User: The target is a DNA-binding transcriptional regulator of the HxlR family from Amycolatopsis, possibly just one domain of it. Where does this 92-residue minibinder meet it?

Target sequence: MRSTIDLLGRRWTLRIIWELSSSPAGFREMQRRCGNMSSSVLSSRLTELIGARLVAGDAGRYRLTPLGEELVRALQPLQEWNAKWEDELHA

Starting binder: SKELAKAILDKMREDIKEILQKAKAEGKPGSEAMSEVKKVIRSVFKIAKETGIFSLDEIYDIAFEEIKKNVEDPDEVYKQLDALFQELEALQ

A model of the two together, with the target as the first chain:
């Protein structure tokens, strides 16, 4: 649990996973999807995610691995909780 | 055409690789090689702009990957790459 928190708690990590869950992308396209993140920051996060076996590919095309797709599915209850939370805020 | 675009991009990849590997063999940091790398990128950008057969994204992704593979401490080189592409995007 602690290593999962350390990995996913780094800024941009969940954003990158989420953006790749929509479709694979090259490096420059991922920068745009992530609000024009610097090359150094995005490169560092992708290196960490590749080392964690959640992302595969290279600058021409990054994608989630099957393990990365499992992580996205594991986060679905959080999305459901967020929808309830937003409904409470507007009640 | 797709064949012509691939040939130009492959040549660019080989040129950038040679420039970076020569600097490494000479014990120079990758940042010293960027003057020559930028010249290559600018010439390929001109072809992309004149012909439309490949995108600035394709140029960027190739240059980024060669820097990653061939530069030991790439942060300063990435800064120069980002600054160059900010300039090139404004010229499109």
């Amino acid at each position: 649990m602690r290593s999962t928190i350390d990995l996913l708690g780094r800024r941009w990590t969940l954003r990158i996973i989420w953006e790749l869950s929509s479709s694979p992308a090259g490096f420059r396209e991922m920068q745009r999807r992530c609000g024009n993140m610097s090359s150094s920051v995005l490169s560092s996060r992708l290196t960490e995610l590749i080392g964690a076996r959640l992302v595969a590919g290279d600058a021409g095309r990054y994608r989630l691995t099957p393990l990365g797709e499992e992580l996205v599915r594991a986060l679905q209850p959080l999305q459901e909780w967020n929808a309830k939370w937003e409904d409470e805020l507007h009640a | 055409s797709k064949e012509l675009a691939k040939a130009i991009l492959d040549k660019m990849r080989e040129d950038i690789k040679e420039i970076l590997q020569k600097a490494k063999a000479e014990g120079k940091p990758g940042s010293e090689a960027m003057s020559e790398v930028k010249k290559v990128i600018r010439s390929v950008f001109k072809i992309a702009k004149e012909t439309g057969i490949f995108s600035l994204d394709e140029i960027y992704d190739i240059a980024f990957e060669e820097i990653k593979k061939n530069v030991e401490d790439p942060d300063e080189v990435y800064k120069q790459l980002d600054a160059l592409f900010q300039e090139l995007e404004a010229l499109q």

Advisor: The site includes the target's helical residues F27, R28, Q31, R32, S39, S40 and S43, along with a strand and loop region around D58, A59 and Y62. The starting binder faces it with helices 3 and 4. All structures and outcomes here come from prediction, not from experiment.

User: Each trial alters the baseline, meaning the best binder so far. What happens with F64H, K68R and D82N?

Advisor: The combination is predicted to be strongly deleterious. In the baseline, F64 on helix 3 rests against the target's F27, S43 and A59, K68 grazes its T47 and Y62, and D82 on helix 4 hydrogen-bonds to its S39. The variant cannot be placed reliably, and the loss cannot be assigned to any one substitution.

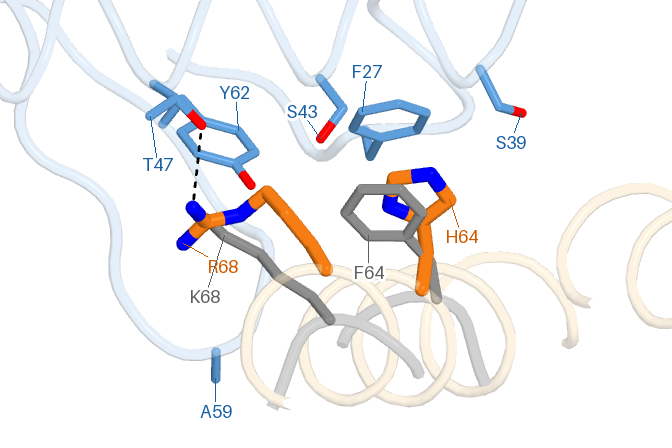
F64H and K68R near the target's F27, S43, T47 and Y62, with old side chains in gray, new ones in orange and target residues in blue. Throughout, dashed lines are the polar contacts of just the one model drawn; the text follows the consensus of the predictions, so the two can differ.

User: What about F64E alone?

Advisor: It ranks far lower, with no dependable binding mode. A carboxylate replaces the ring lying against the target's F27 and A59, and a negative charge is probably costly beside those nonpolar side chains.

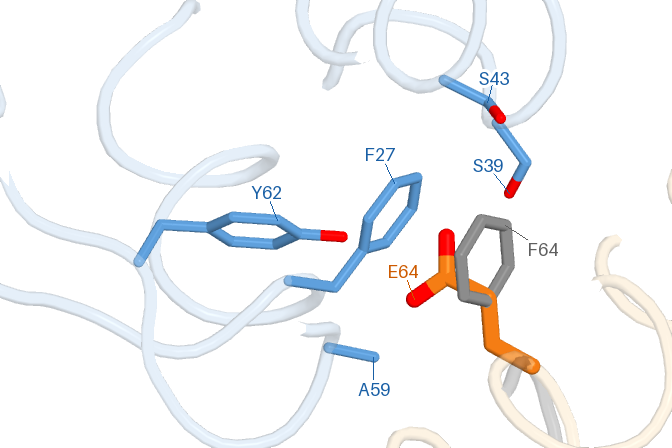
F64E laid onto the baseline's pose, near the target's F27, S43 and A59.

User: How does D57R fare?

Advisor: It comes out far behind in the prediction. The binder's D57, on helix 3, lies against the target's R28 and forms a salt bridge with its R32, though the like-charged E29 is nearby. Arginine brings positive charge to those target arginines, which may explain why the docking becomes uncertain.

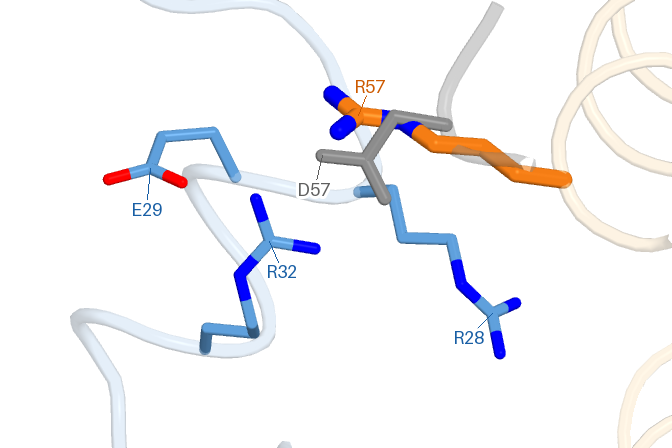
D57R beside the target's R28, E29 and R32.

User: And D57T, E65K and Y78W together?

Advisor: They are predicted to be very harmful, leaving no trustworthy arrangement. Threonine cannot keep the salt bridge to the target's R32. Also replaced are E65 on helix 3, which hydrogen-bonds to the backbone of the target's A59, and Y78 on helix 4, which touches its S39. The lost bridge is a plausible cause, but it is not isolated here.

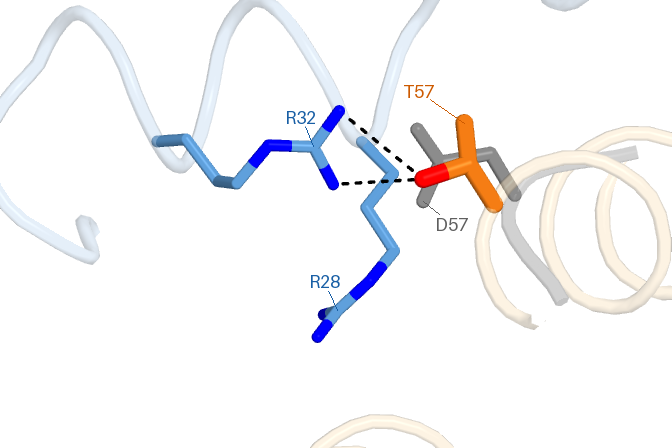
D57T beside the target's R28 and R32.

User: What do E65D, D75E and Y78Q do?

Advisor: The set is predicted to be neutral, so the baseline stays. D65 touches the target's A59 and G60, losing the backbone hydrogen bond but also the proximity to the like-charged D58. On helix 4, E75 brushes the target's S40 and Q78 meets its S39, as their predecessors do. The binder's K68 gains a hydrogen bond to the target's Y62, while the binder's Y60 loses those to Q31 and S39. Gains and losses may cancel.

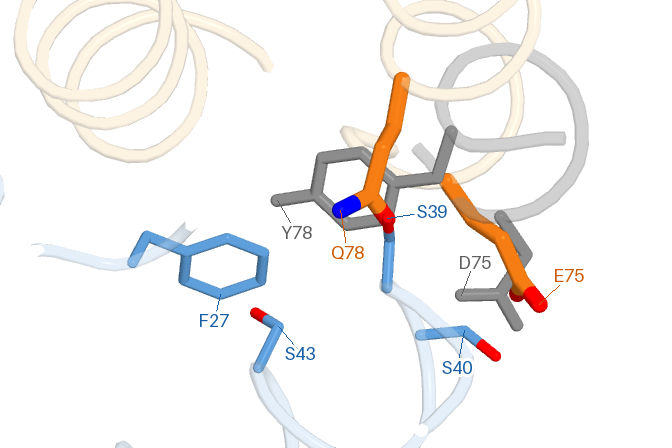
Y78Q and D75E near the target's S39, S40 and S43.

User: How about F64N, K68L and Y78K?

Advisor: This variant ranks much worse. It removes the aromatic rings facing the target's F27 and S39 and puts leucine near its T47 and Y62. No convincing complex emerges, so there are no new contacts to show which change matters.

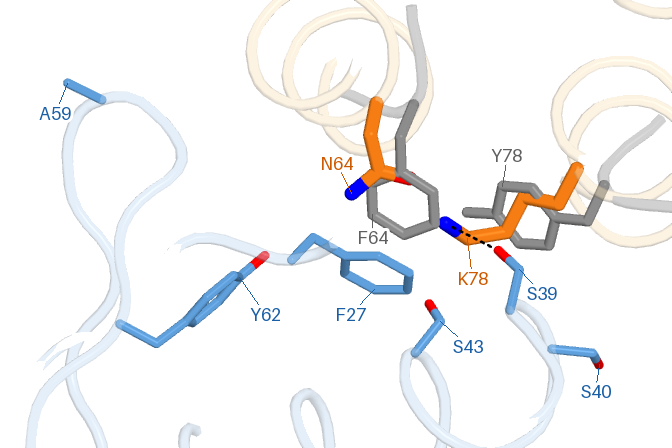
F64N and Y78K near the target's F27, S39, S43 and A59.

User: What is the effect of K68S?

Advisor: It is predicted to be strongly beneficial and becomes the baseline. The lysine only skims the target's T47 and Y62, and serine makes no lasting contact at all. Elsewhere, the binder's D82 gains a salt bridge to the target's R28, while E65 loses its hydrogen bond to the target's A59 backbone. Trimming a long, charged side chain at the rim may let the binder settle better, although the contacts do not establish that.

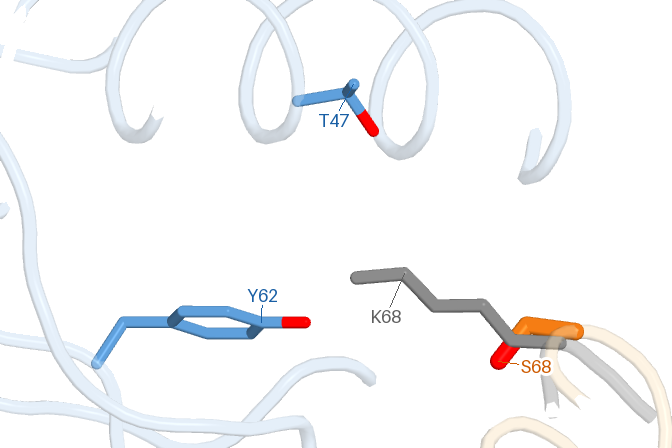
K68S near the target's T47 and Y62.

User: What comes of K2P, F64N and E65W?

Advisor: They come out ahead in the prediction, and all are carried forward. Position 2, in helix 1, has no steady target contact before or after. N64 keeps the contact with the target's F27 but gives up S43 and A59. Where E65 sits near the like-charged D58, tryptophan spreads over the target's G57, D58, A59, G60 and Y62. Glycines leave backbone exposed, which suits a broad, flat ring.

The binder's R13, on helix 1, now forms a salt bridge with the target's D58 and touches A59, and its Y78 hydrogen-bonds to the target's S43. The binder's Y60 loses its hydrogen bond to the target's Q31, and D61 leaves A59. Tryptophan is an appealing explanation, but the gain belongs to the set. F64N also appears in an earlier losing combination, so its context evidently matters.

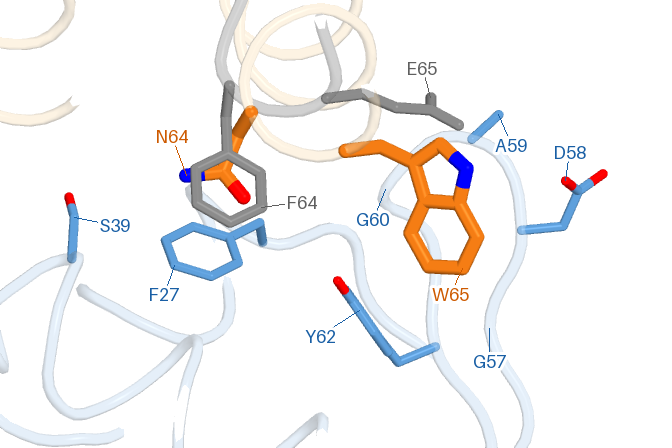
E65W and F64N against the target's F27, G57, D58, A59, G60 and Y62.

User: What about Y60R, N64M and W65K?

Advisor: That trial is predicted to be highly deleterious, and the binder's position becomes uncertain. The baseline's Y60, on helix 3, lies against the target's F27 and R28 and hydrogen-bonds to its S39. Arginine there would face the target's R28, lysine lacks the flat surface of W65, and methionine alters the contact with F27. Any of these could contribute.

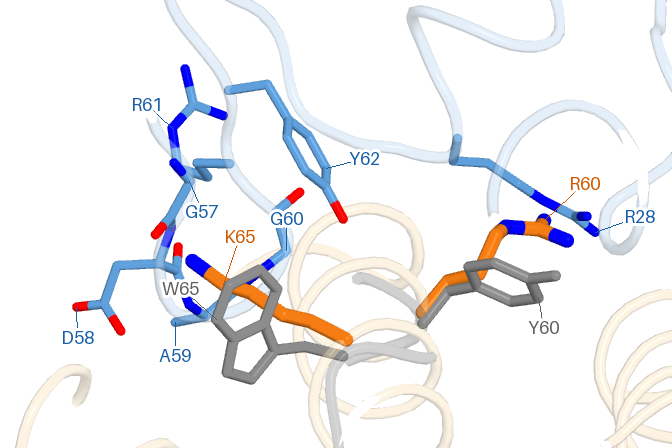
W65K and Y60R laid onto the baseline's pose, near the target's R28, D58, A59 and Y62.

User: And R13I, N64M and D82Q?

Advisor: The variant ranks lower. I13 loses hold of the target's D58 and A59. Q82 gives up the salt bridge to the target's R28 and the hydrogen bond to S39, which it now just grazes. M64 reaches the target's S39 as well as F27, apparently too little to offset the lost charge pairs.

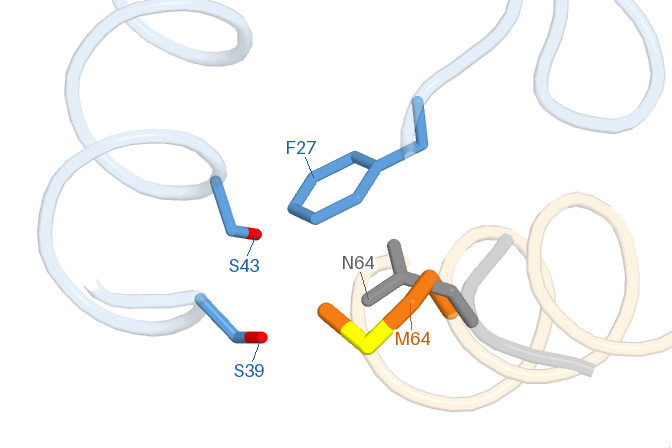
N64M near the target's F27, S39 and S43.

User: Does Q86K change anything?

Advisor: It is predicted to be harmless, with no gain, and is not kept. Neither glutamine nor lysine at this helix 4 position contacts the target consistently.

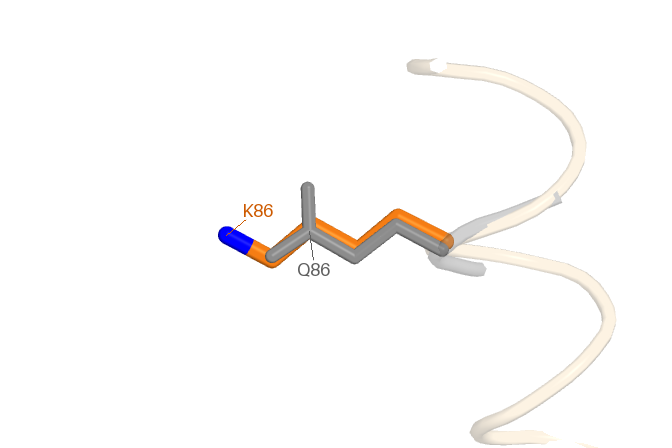
Q86K, with no target residue close enough to draw.

User: How does D57E do?

Advisor: It ranks far worse. Like aspartate, glutamate lies against the target's R28 and forms a salt bridge with R32, so the contacts do not explain the drop. The extra methylene may strain the fit or add flexibility. Keeping the charge is evidently not enough.

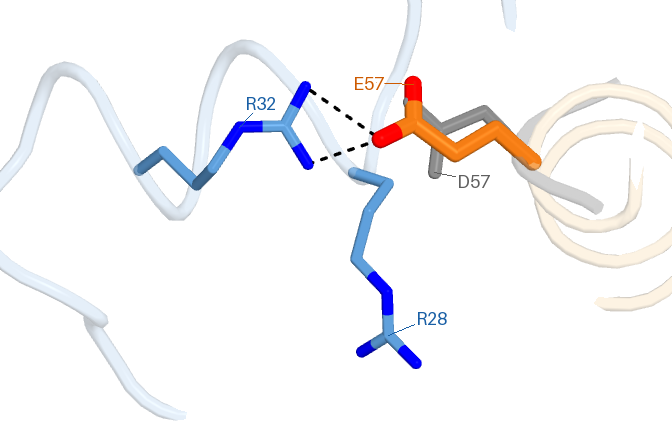
D57E beside the target's R28 and R32.

User: What happens with D61E, D75T and E89S?

Advisor: They come out far behind in the prediction, without a credible docked structure. The baseline's D61, on helix 3, nestles against the target's G26, F27 and G60 and hydrogen-bonds to the backbone of F27 and R28, a geometry a longer side chain may not reproduce. On helix 4, D75 hydrogen-bonds to the target's S40 and E89 pairs with its R28. Each substitution disturbs a polar contact, so none can be singled out.

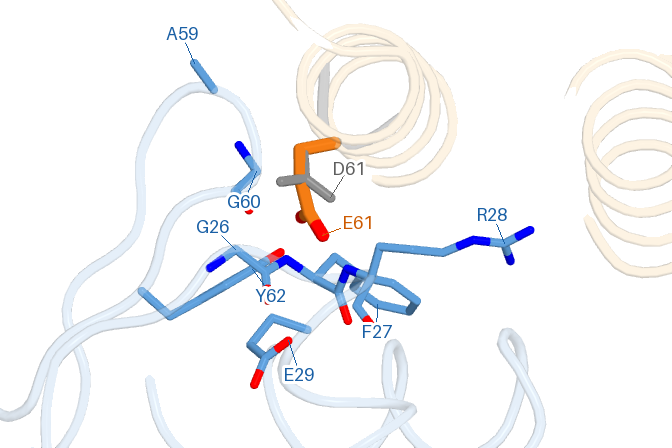
D61E laid onto the baseline's pose, near the target's G26, F27, R28 and G60.

User: And D73E?

Advisor: It is predicted to be neutral, leaving the baseline unchanged. This binder loop position makes no stable target contact with either acid, which probably explains why length matters little here.

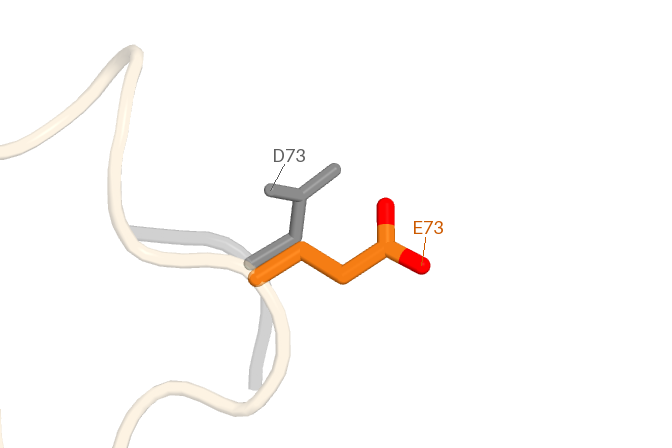
D73E, with no target residue near enough to show.

User: What does D57Y do?

Advisor: It is predicted to be severely harmful, and no reliable placement is found. Tyrosine removes the charge that pairs with the target's R32 and adds bulk beside its R28. Together with the arginine and glutamate results, this suggests the position needs a side chain that is both short and acidic.

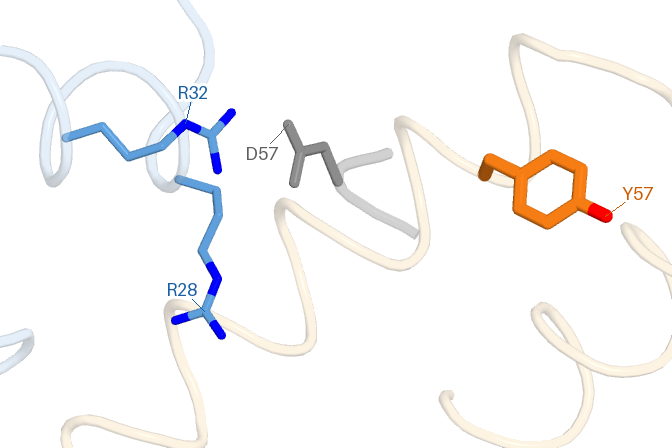
D57Y laid onto the baseline's pose, beside the target's R28 and R32.

User: How do R13I, I62V and N64H fare?

Advisor: They rank worse. On helix 3, V62 skims the target's A59 as isoleucine does, and H64 keeps the contact with its F27. The clear change is that I13 lets go of the target's D58 and A59. Both variants containing R13I fall behind, which points to that salt bridge, though both also replace N64.

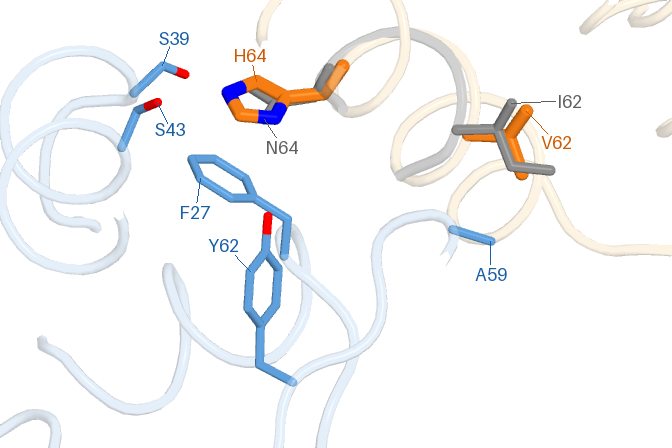
N64H and I62V near the target's F27, S43 and A59.

User: What about D57H, D61Y and I62N?

Advisor: The trio is predicted to be strongly deleterious, with the complex left unresolved. Histidine gives up the acid paired with the target's R32, tyrosine puts a large ring where D61 meets the target's F27 and R28 backbone, and asparagine makes the light touch on its A59 polar. The aspartate losses are the likelier causes, but their shares are unknown.

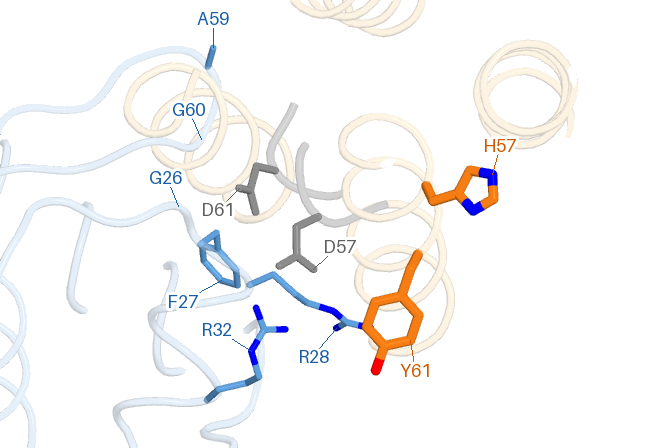
D61Y and D57H laid onto the baseline's pose, near the target's G26, F27, R28 and R32.

User: Which design is best overall, and what does this target want?

Advisor: The best carries K2P, F64N, E65W and K68S. It ranks far higher than the start, and its predicted interface is confident.

Final binder: SPELAKAILDKMREDIKEILQKAKAEGKPGSEAMSEVKKVIRSVFKIAKETGIFSLDEIYDIANWEISKNVEDPDEVYKQLDALFQELEALQ

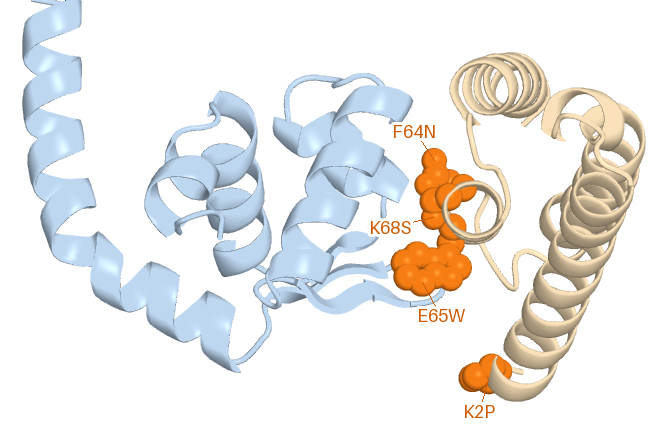
The whole final complex, with the target in pale blue, the binder in pale orange and side chains that differ from the start as orange spheres.

The predictions favor acids facing the target's arginines: the binder's D57 at R32, and D82 and E89 at R28. Position 57 has the clearest evidence, since even glutamate ranks far lower. A short serine is strongly favored over lysine at binder position 68.

With evidence only from combined substitutions, they also favor aspartate at binder position 61 against the target's F27 and R28 backbone, tyrosine at 60 beside those residues, tryptophan at 65 across the target's G57 to Y62 stretch, and arginine at 13 opposite its D58. The binder's polar D75, Y78 and D82 hydrogen-bond to the target's S40, S43 and S39, respectively, while an uncharged residue at binder position 64 meets F27.

The predictions argue against longer, bulkier or positive side chains at binder position 57, glutamate at 64, and combinations that strip away the salt bridges or the aromatic rings at 60 and 65. Binder positions 73 and 86 tolerate the substitutions tried but gain nothing from them.